Nanobody design against a BolA family transcriptional regulator

The target was a transcriptional regulator of the BolA protein family from Betaproteobacteria, or possibly one domain of it. The site lay at its N-terminal end, along the first helix and the loop and strand that follow.

Target sequence: MHPDIQRYLIALEKLNASHVEFIDNSSDHAGHAGHHGDGPSHLTLNIVSDAFAGQNRVSRHRLVYDILKDWMPNPIHALVINAKTSNEK

Starting nanobody (VHH) sequence: QVQLQESGGGLVQPGGSLRLSCAASGFPSSNTVDSWVRQAPGEGREWVSTILGSGEPTYYADSVKGRFTIARDNVKNTLYLLMDSLKSDDTAVYYCARTYKSDLDKPYWGQGTQVTVSS

Predicted starting complex, target first:
Amino acid sequence: MHPDIQRYLIALEKLNASHVEFIDNSSDHAGHAGHHGDGPSHLTLNIVSDAFAGQNRVSRHRLVYDILKDWMPNPIHALVINAKTSNEK
Amino acid sequence: QVQLQESGGGLVQPGGSLRLSCAASGFPSSNTVDSWVRQAPGEGREWVSTILGSGEPTYYADSVKGRFTIARDNVKNTLYLLMDSLKSDDTAVYYCARTYKSDLDKPYWGQGTQVTVSS
């Protein structure tokens, strides 16, 4: 596991999620101008947490962004968030 | 004072199973991240699996998903790797690593245990 992904997983522990998964899409963007990083920069987050209960998509995304903000936009250039509760399939 | 000790490696046939253990001493059982990493001859270290907290969540490299299971016994302060459906490509020295969540840049490593998958 990349050390950066490990840091993000630790930061997200406060959400008490039953599932947290990062998908690294950075290789799909490796040819872009200004791309220099060896680390994960283009990520999809799949997260299941009941901390999202009663919250719409925008509020769920804001909750995740607030936790990860110190790593945005560097080294995380792009983050796709799929945030669900345990009752949502 | 801080020590990690792997055991359970050996020679096993393809399709076989093996359980690796990693006894930790000098560490509290909480607030750590535990990992298994392997190194085949002439290759770099390859991440295998990671466990956060008291047993959730768990993470696996694609090459081992569905075949390997990481587990932790906090009472015994012992990390496990259950390996099923072993392949020749799984032949490597397997290392356990433990890191305090407060200092992720300072992992502690075990000595390694050899796993050989051969007929």

Residues are numbered sequentially along each chain, not by an antibody scheme. All structures and outcomes here were computed rather than measured, and real binding may differ.

In the starting model, binder V33 lay against target Q6 and I10, and binder W47 and T50 against target M1. Binder Y59 met target M1, L9 and V20 and hydrogen-bonded to the V20 backbone. In the binder's CDR3, L104 rested on target R7 and I10, K101 touched target I10 and formed a salt bridge with E13, and D105 paired with target R7.

Trial 1. After V33->Q and D105->E, the predicted affinity for the target was lower, and the starting design remained the current lead. The variant could not be placed reliably on the target. Glutamine put a polar amide where CDR1 had met hydrophobic target I10, while glutamate lengthened the acid that had paired with target R7. Either substitution, or both, could have been responsible.

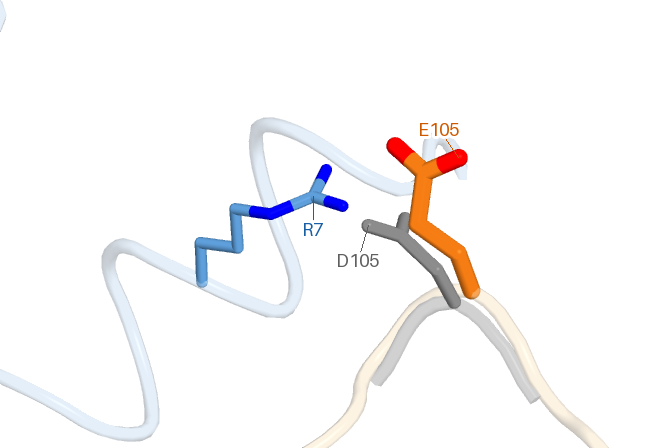
D105->E near target R7, with the variant laid onto the earlier pose, the old side chain in gray, the new one in orange and the target in blue. Throughout, dashed lines are the polar contacts of just the one model drawn; a bond that most other predictions lack is treated as absent in the text.

Trial 2. The substitution was G55->R, and the modelled hold on the target was about the same. The CDR2 glycine had made no lasting contact, whereas arginine lay against target N16 and hydrogen-bonded to it. An exposed polar contact may gain little over contact with water. The substitution was not kept.

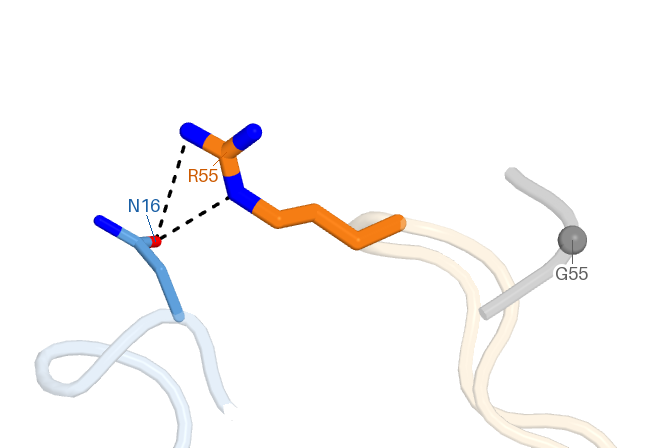
G55->R near target N16, with the old binder laid onto the new pose.

Trial 3. Next to the current lead, the V33->Y variant was predicted to bind worse. Valine had fitted against Q6 and I10 on the target helix, and with tyrosine the model found no dependable binding arrangement. The ring was probably too large for that space, and valine stayed.

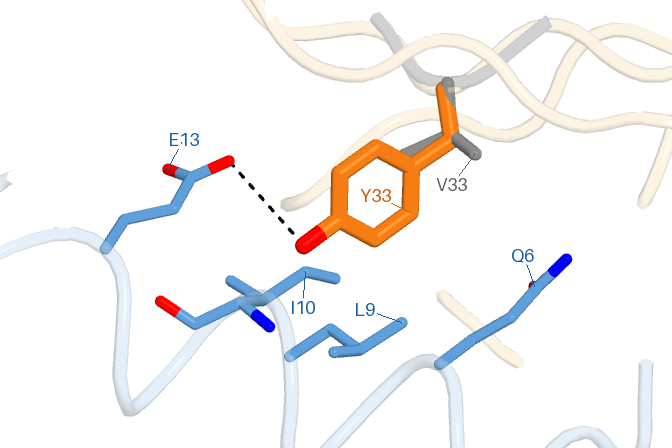
V33->Y with target Q6, L9, I10 and E13.

Trial 4. Relative to the current lead, L104->W made the nanobody a poorer binder in the prediction and was dropped. Leucine had covered target R7 and I10, but the variant's position on the target was uncertain. Tryptophan is also hydrophobic, so its bulk or flat shape was the likelier problem.

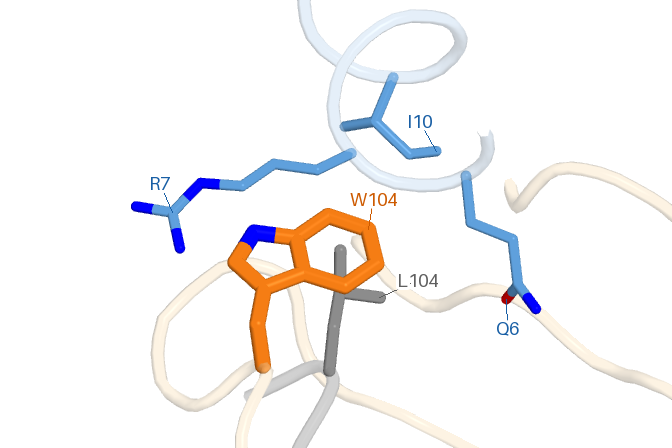
L104->W with target Q6, R7 and I10.

Trial 5. After P57->Y, the computed affinity was higher, and the variant became the current lead. Proline had made no consistent contact from this CDR2 position. Tyrosine reached the target loop, resting on A17 and hydrogen-bonding to its backbone. A ring tipped with a hydroxyl plausibly suited a spot where a small side chain left the main chain accessible.

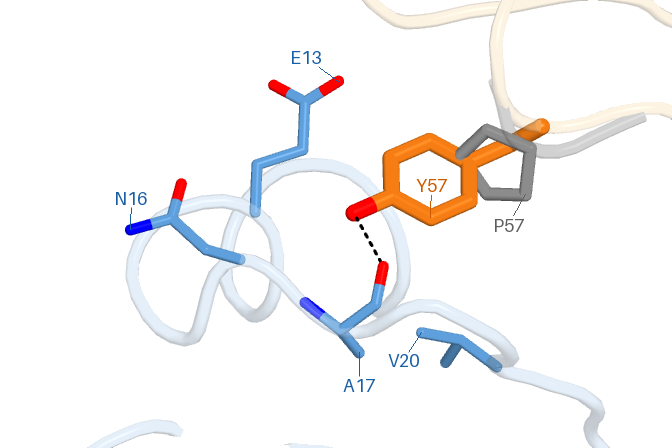
P57->Y with target E13, N16, A17 and V20.

Trial 6. With L104->Y, the binder's expected hold on the target was looser. Tyrosine retained the contact with target I10 but lost the one leucine had made with R7. Together with the tryptophan result, this suggested that a branched aliphatic side chain fitted this part of the helix better than an aromatic ring. Leucine was retained.

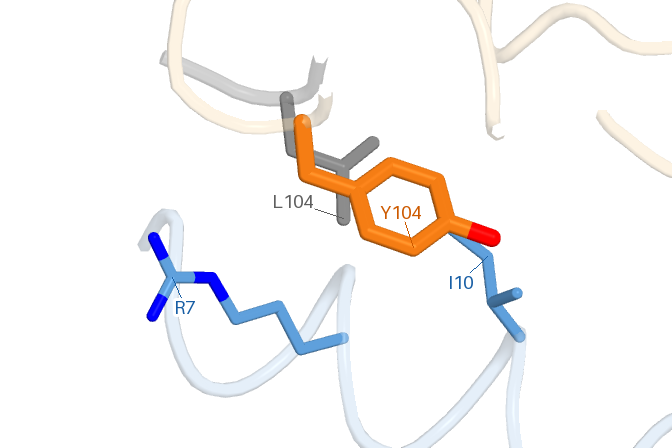
L104->Y with target R7 and I10.

Trial 7. Compared with the current lead, the variant carrying Y59->L and D105->K was predicted to bind far worse and was discarded. No trustworthy pose emerged. Leucine lacked the hydroxyl with which tyrosine could bond to the target V20 backbone, and lysine put a positive charge where an acid had paired with target R7. This trial could not separate the two effects.

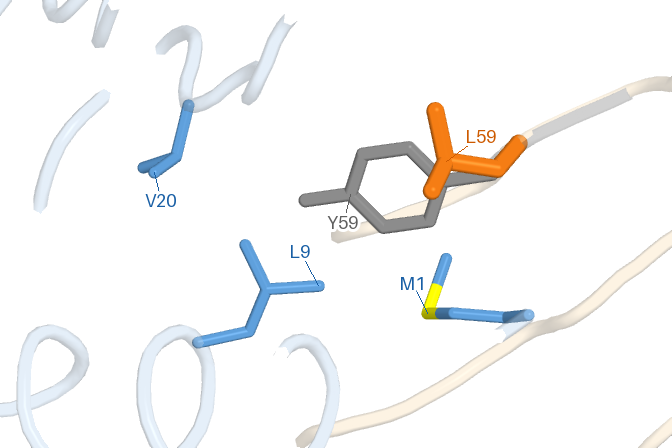
Y59->L near target M1, L9 and V20, with the variant laid onto the earlier pose.

Trial 8. Relative to the current lead, G55->R gave a better predicted binder and was carried forward. Where glycine had made no stable contact, arginine lay along target N16 and hydrogen-bonded to the A17 backbone, and binder Y57 gained a contact with target V20. The same substitution had been neutral in trial 2, when position 57 was still proline. The tyrosine may therefore have helped position the arginine on the target loop.

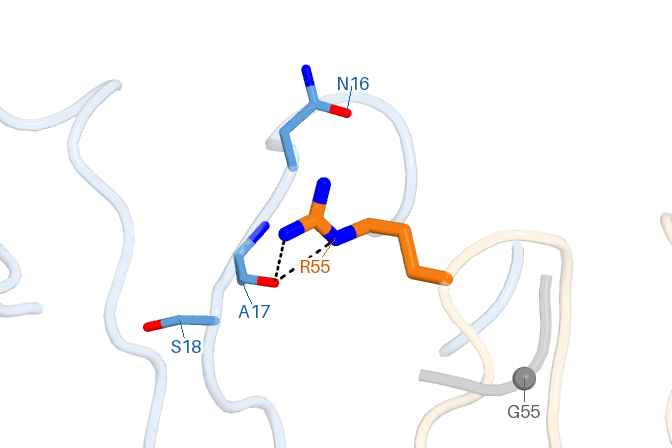
G55->R near target N16, A17 and S18, with the old binder laid onto the new pose.

Trial 9. After Y57->K, the predicted affinity was far lower, so tyrosine stayed. Lysine only grazed target N16 and A17, giving up the ring's contacts with A17 and V20 and the bond to the A17 backbone. The pose shifted: binder R55 lost its own bond to A17, and binder T50 and Y59 left target M1. New contacts from binder V33, R45 and T50 to target Q6, M1 and L9, respectively, did not compensate. The tyrosine had apparently helped set the orientation of the whole nanobody.

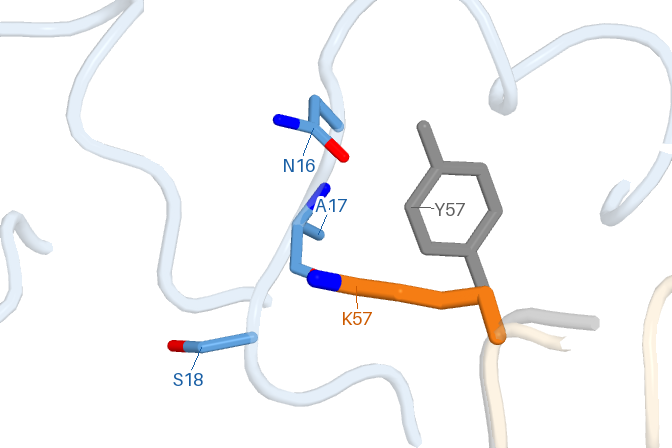
Y57->K near target N16, A17 and S18, with the old binder laid onto the new pose.

Trial 10. The substitution was L52->H, and the modelled hold was far looser. In the current lead, this CDR2 leucine sat against target L9, whereas the histidine variant had no well-defined placement and was set aside. A rigid, polar ring was probably a poor partner for that hydrophobic part of the helix.

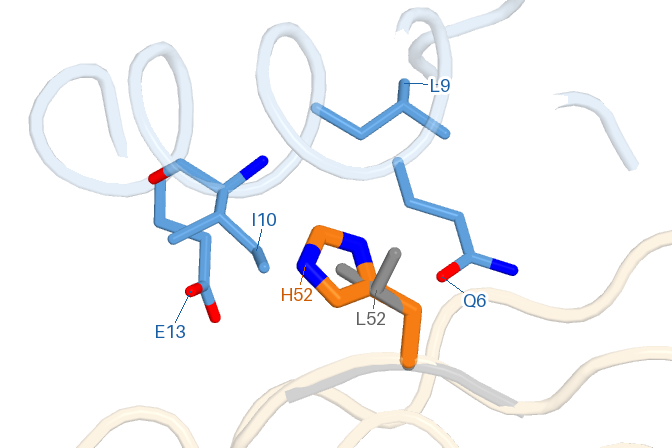
L52->H near target Q6, L9, I10 and E13, with the variant laid onto the earlier pose.

Trial 11. Next to the current lead, the Y59->L variant bound far worse in the model and was not kept. Tyrosine had touched target M1 and L9 while bonding to the V20 backbone, and without it the complex was poorly determined. This substitution was thus damaging even with binder D105 intact. Leucine remained hydrophobic but presumably lacked the necessary reach, ring or hydroxyl.

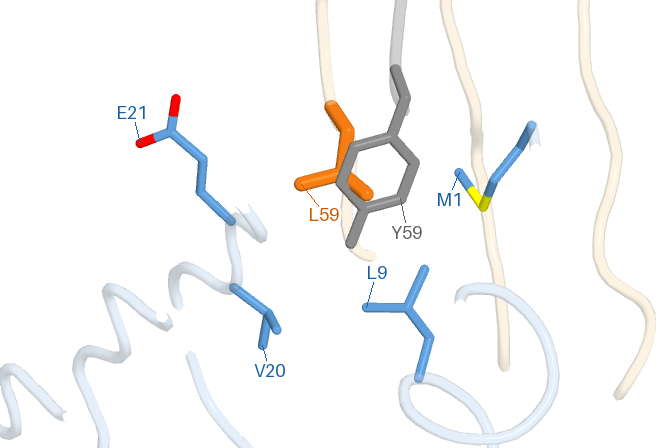
Y59->L with target M1, L9, V20 and E21.

Trial 12. Relative to the current lead, Y59->D made a far poorer predicted binder and was dropped. Again the nanobody could not be placed with any certainty. Aspartate was polar but short, offered little surface to target M1 and L9, and may have been repelled by nearby target E21.

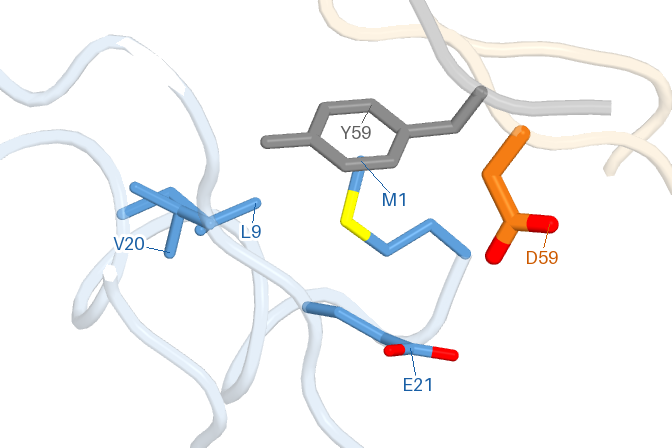
Y59->D with target M1, L9, V20 and E21.

Trial 13. After L52->R, the computed affinity was far lower, and leucine stayed. The model gave no reliable arrangement in place of the one in which leucine met target L9. As with histidine, the likely cost was forcing a larger, polar side chain onto a hydrophobic surface.

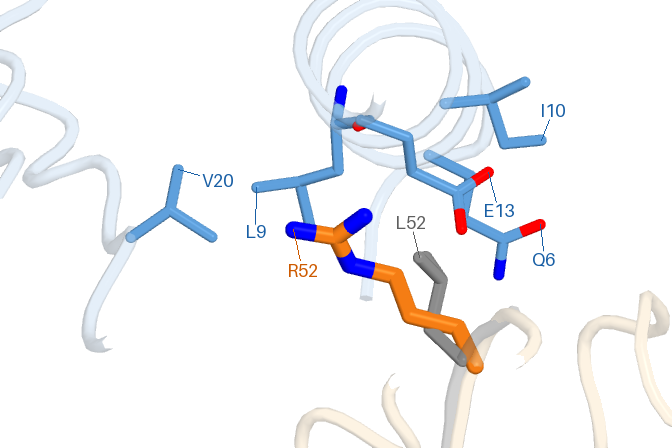
L52->R near target Q6, L9, I10, E13 and V20, with the variant laid onto the earlier pose.

Trial 14. With T99->N, the expected hold was neither clearly tighter nor looser, and the current lead was unchanged. Threonine and asparagine both only brushed target Q6 from this CDR3 position. Binder L104 gained a contact with that glutamine, without evident benefit.

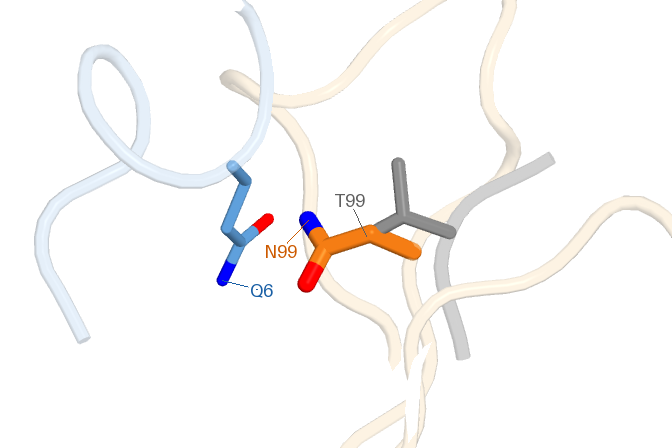
T99->N with target Q6.

Trial 15. Compared with the current lead, the T99->S variant was predicted to bind better and replaced it. Serine, like threonine, hardly reached target Q6, and binder L104 again picked up a contact with Q6. Since asparagine had produced the same pattern with no gain, the contacts did not explain the improvement.

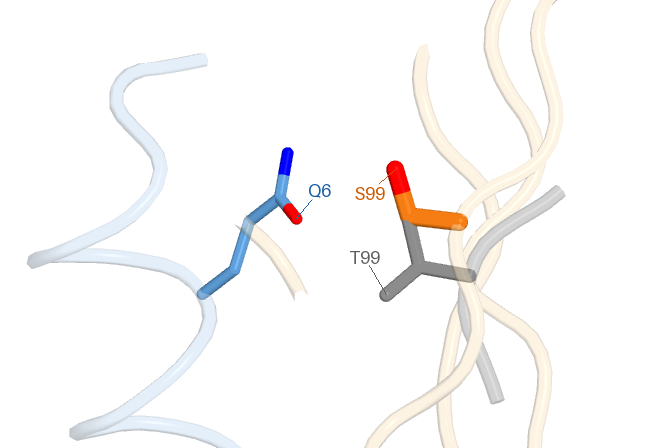
T99->S with target Q6.

Trial 16. Relative to the current lead, G53->R made a far poorer binder in the model and was discarded. Glycine had only skimmed target E13, and arginine made similarly faint contact with E13 and N16. Meanwhile, binder S54 lost its backbone hydrogen bond to target E13, and binder Y57 and Y59 no longer lay against target A17 and E21, respectively. CDR2 may have needed glycine's small size or backbone freedom to sit closely.

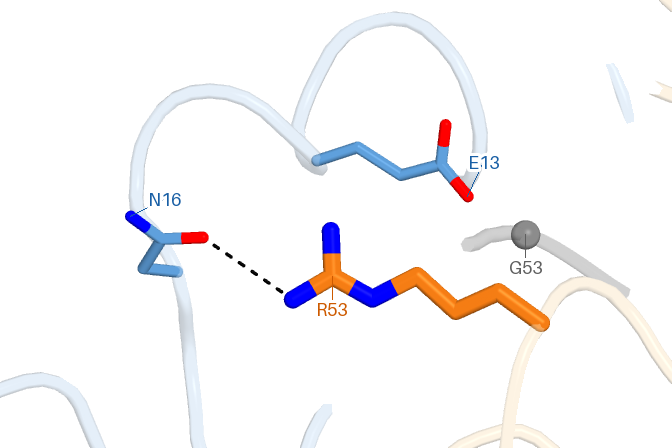
G53->R with target E13 and N16.

Trial 17. After S54->R, the predicted affinity was about the same, and serine stayed. Both residues hydrogen-bonded to target E13 through their backbone, which probably explained why the side chain mattered little. Binder R55 gained some contact with target A17, to no clear effect.

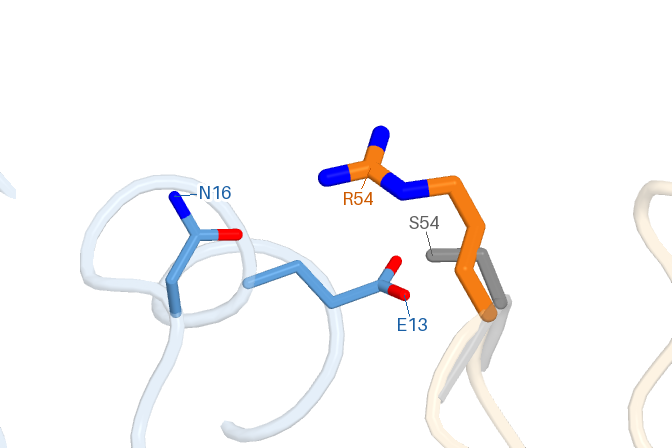
S54->R with target E13 and N16.

Trial 18. The substitutions were T32->V and D105->Y, and the modelled hold was tighter, so both were kept. Position 32 in CDR1 made no persistent target contact before or after. At position 105, the salt bridge to target R7 gave way to a tyrosine that lay against P3 and R7 and hydrogen-bonded to D4. Wider coverage of the start of the helix was a plausible cause, but neither substitution was tested alone, and valine could have acted indirectly.

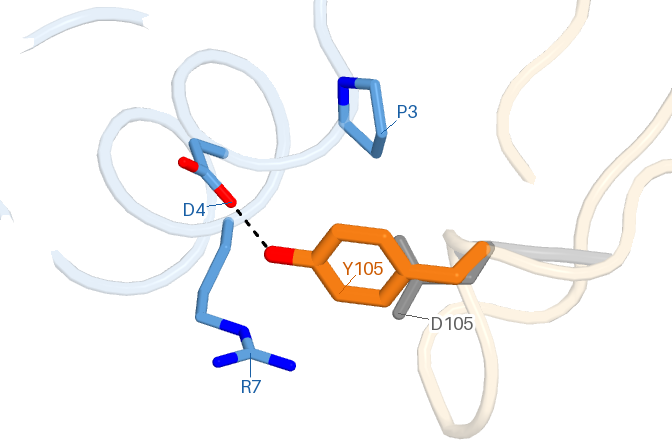
D105->Y with target P3, D4 and R7.

The best design overall came from trial 18 and carried T32->V, G55->R, P57->Y, T99->S and D105->Y. It was predicted to bind far better than the starting nanobody, and its interface was modelled with confidence.

Final sequence: QVQLQESGGGLVQPGGSLRLSCAASGFPSSNVVDSWVRQAPGEGREWVSTILGSREYTYYADSVKGRFTIARDNVKNTLYLLMDSLKSDDTAVYYCARSYKSDLYKPYWGQGTQVTVSS

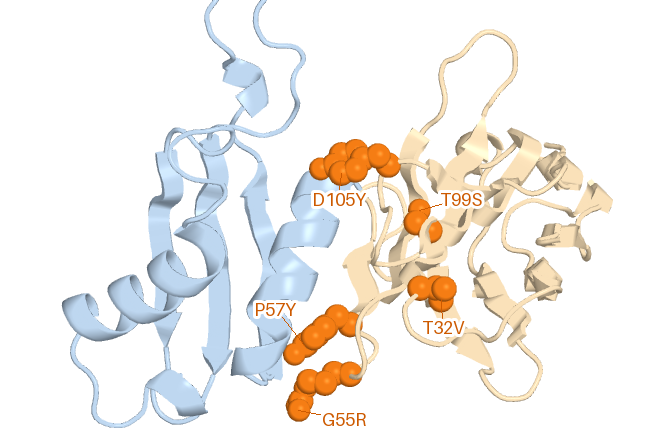
The whole final complex, with the target in pale blue, the binder in pale orange and the side chains that differ from the start as orange spheres.

Along the target helix, the predictions favored compact aliphatic side chains: binder V33 against target Q6, binder L52 against target Q6, L9 and I10, and binder L104 against target Q6, R7 and I10. At the target loop and strand, they favored long side chains that could both cover the surface and hydrogen-bond to the backbone, with binder Y57 and Y59 bonding to target A17 and V20, respectively. Binder R55 helped there once Y57 was present. Binder W47 and T50 on target M1, and the salt bridge from binder K101 to target E13, also carried the interface but were never varied.

The predictions also favored glycine at binder position 53, serine at 99, and V32 together with Y105, while position 54 accepted either serine or arginine. They argued against tyrosine at 33, large aromatic rings at 104, polar or charged replacements at 52, arginine at 53, and giving up either CDR2 tyrosine. The steepest predicted losses all involved binder positions 52, 53, 57 or 59, making those the ones to preserve most carefully.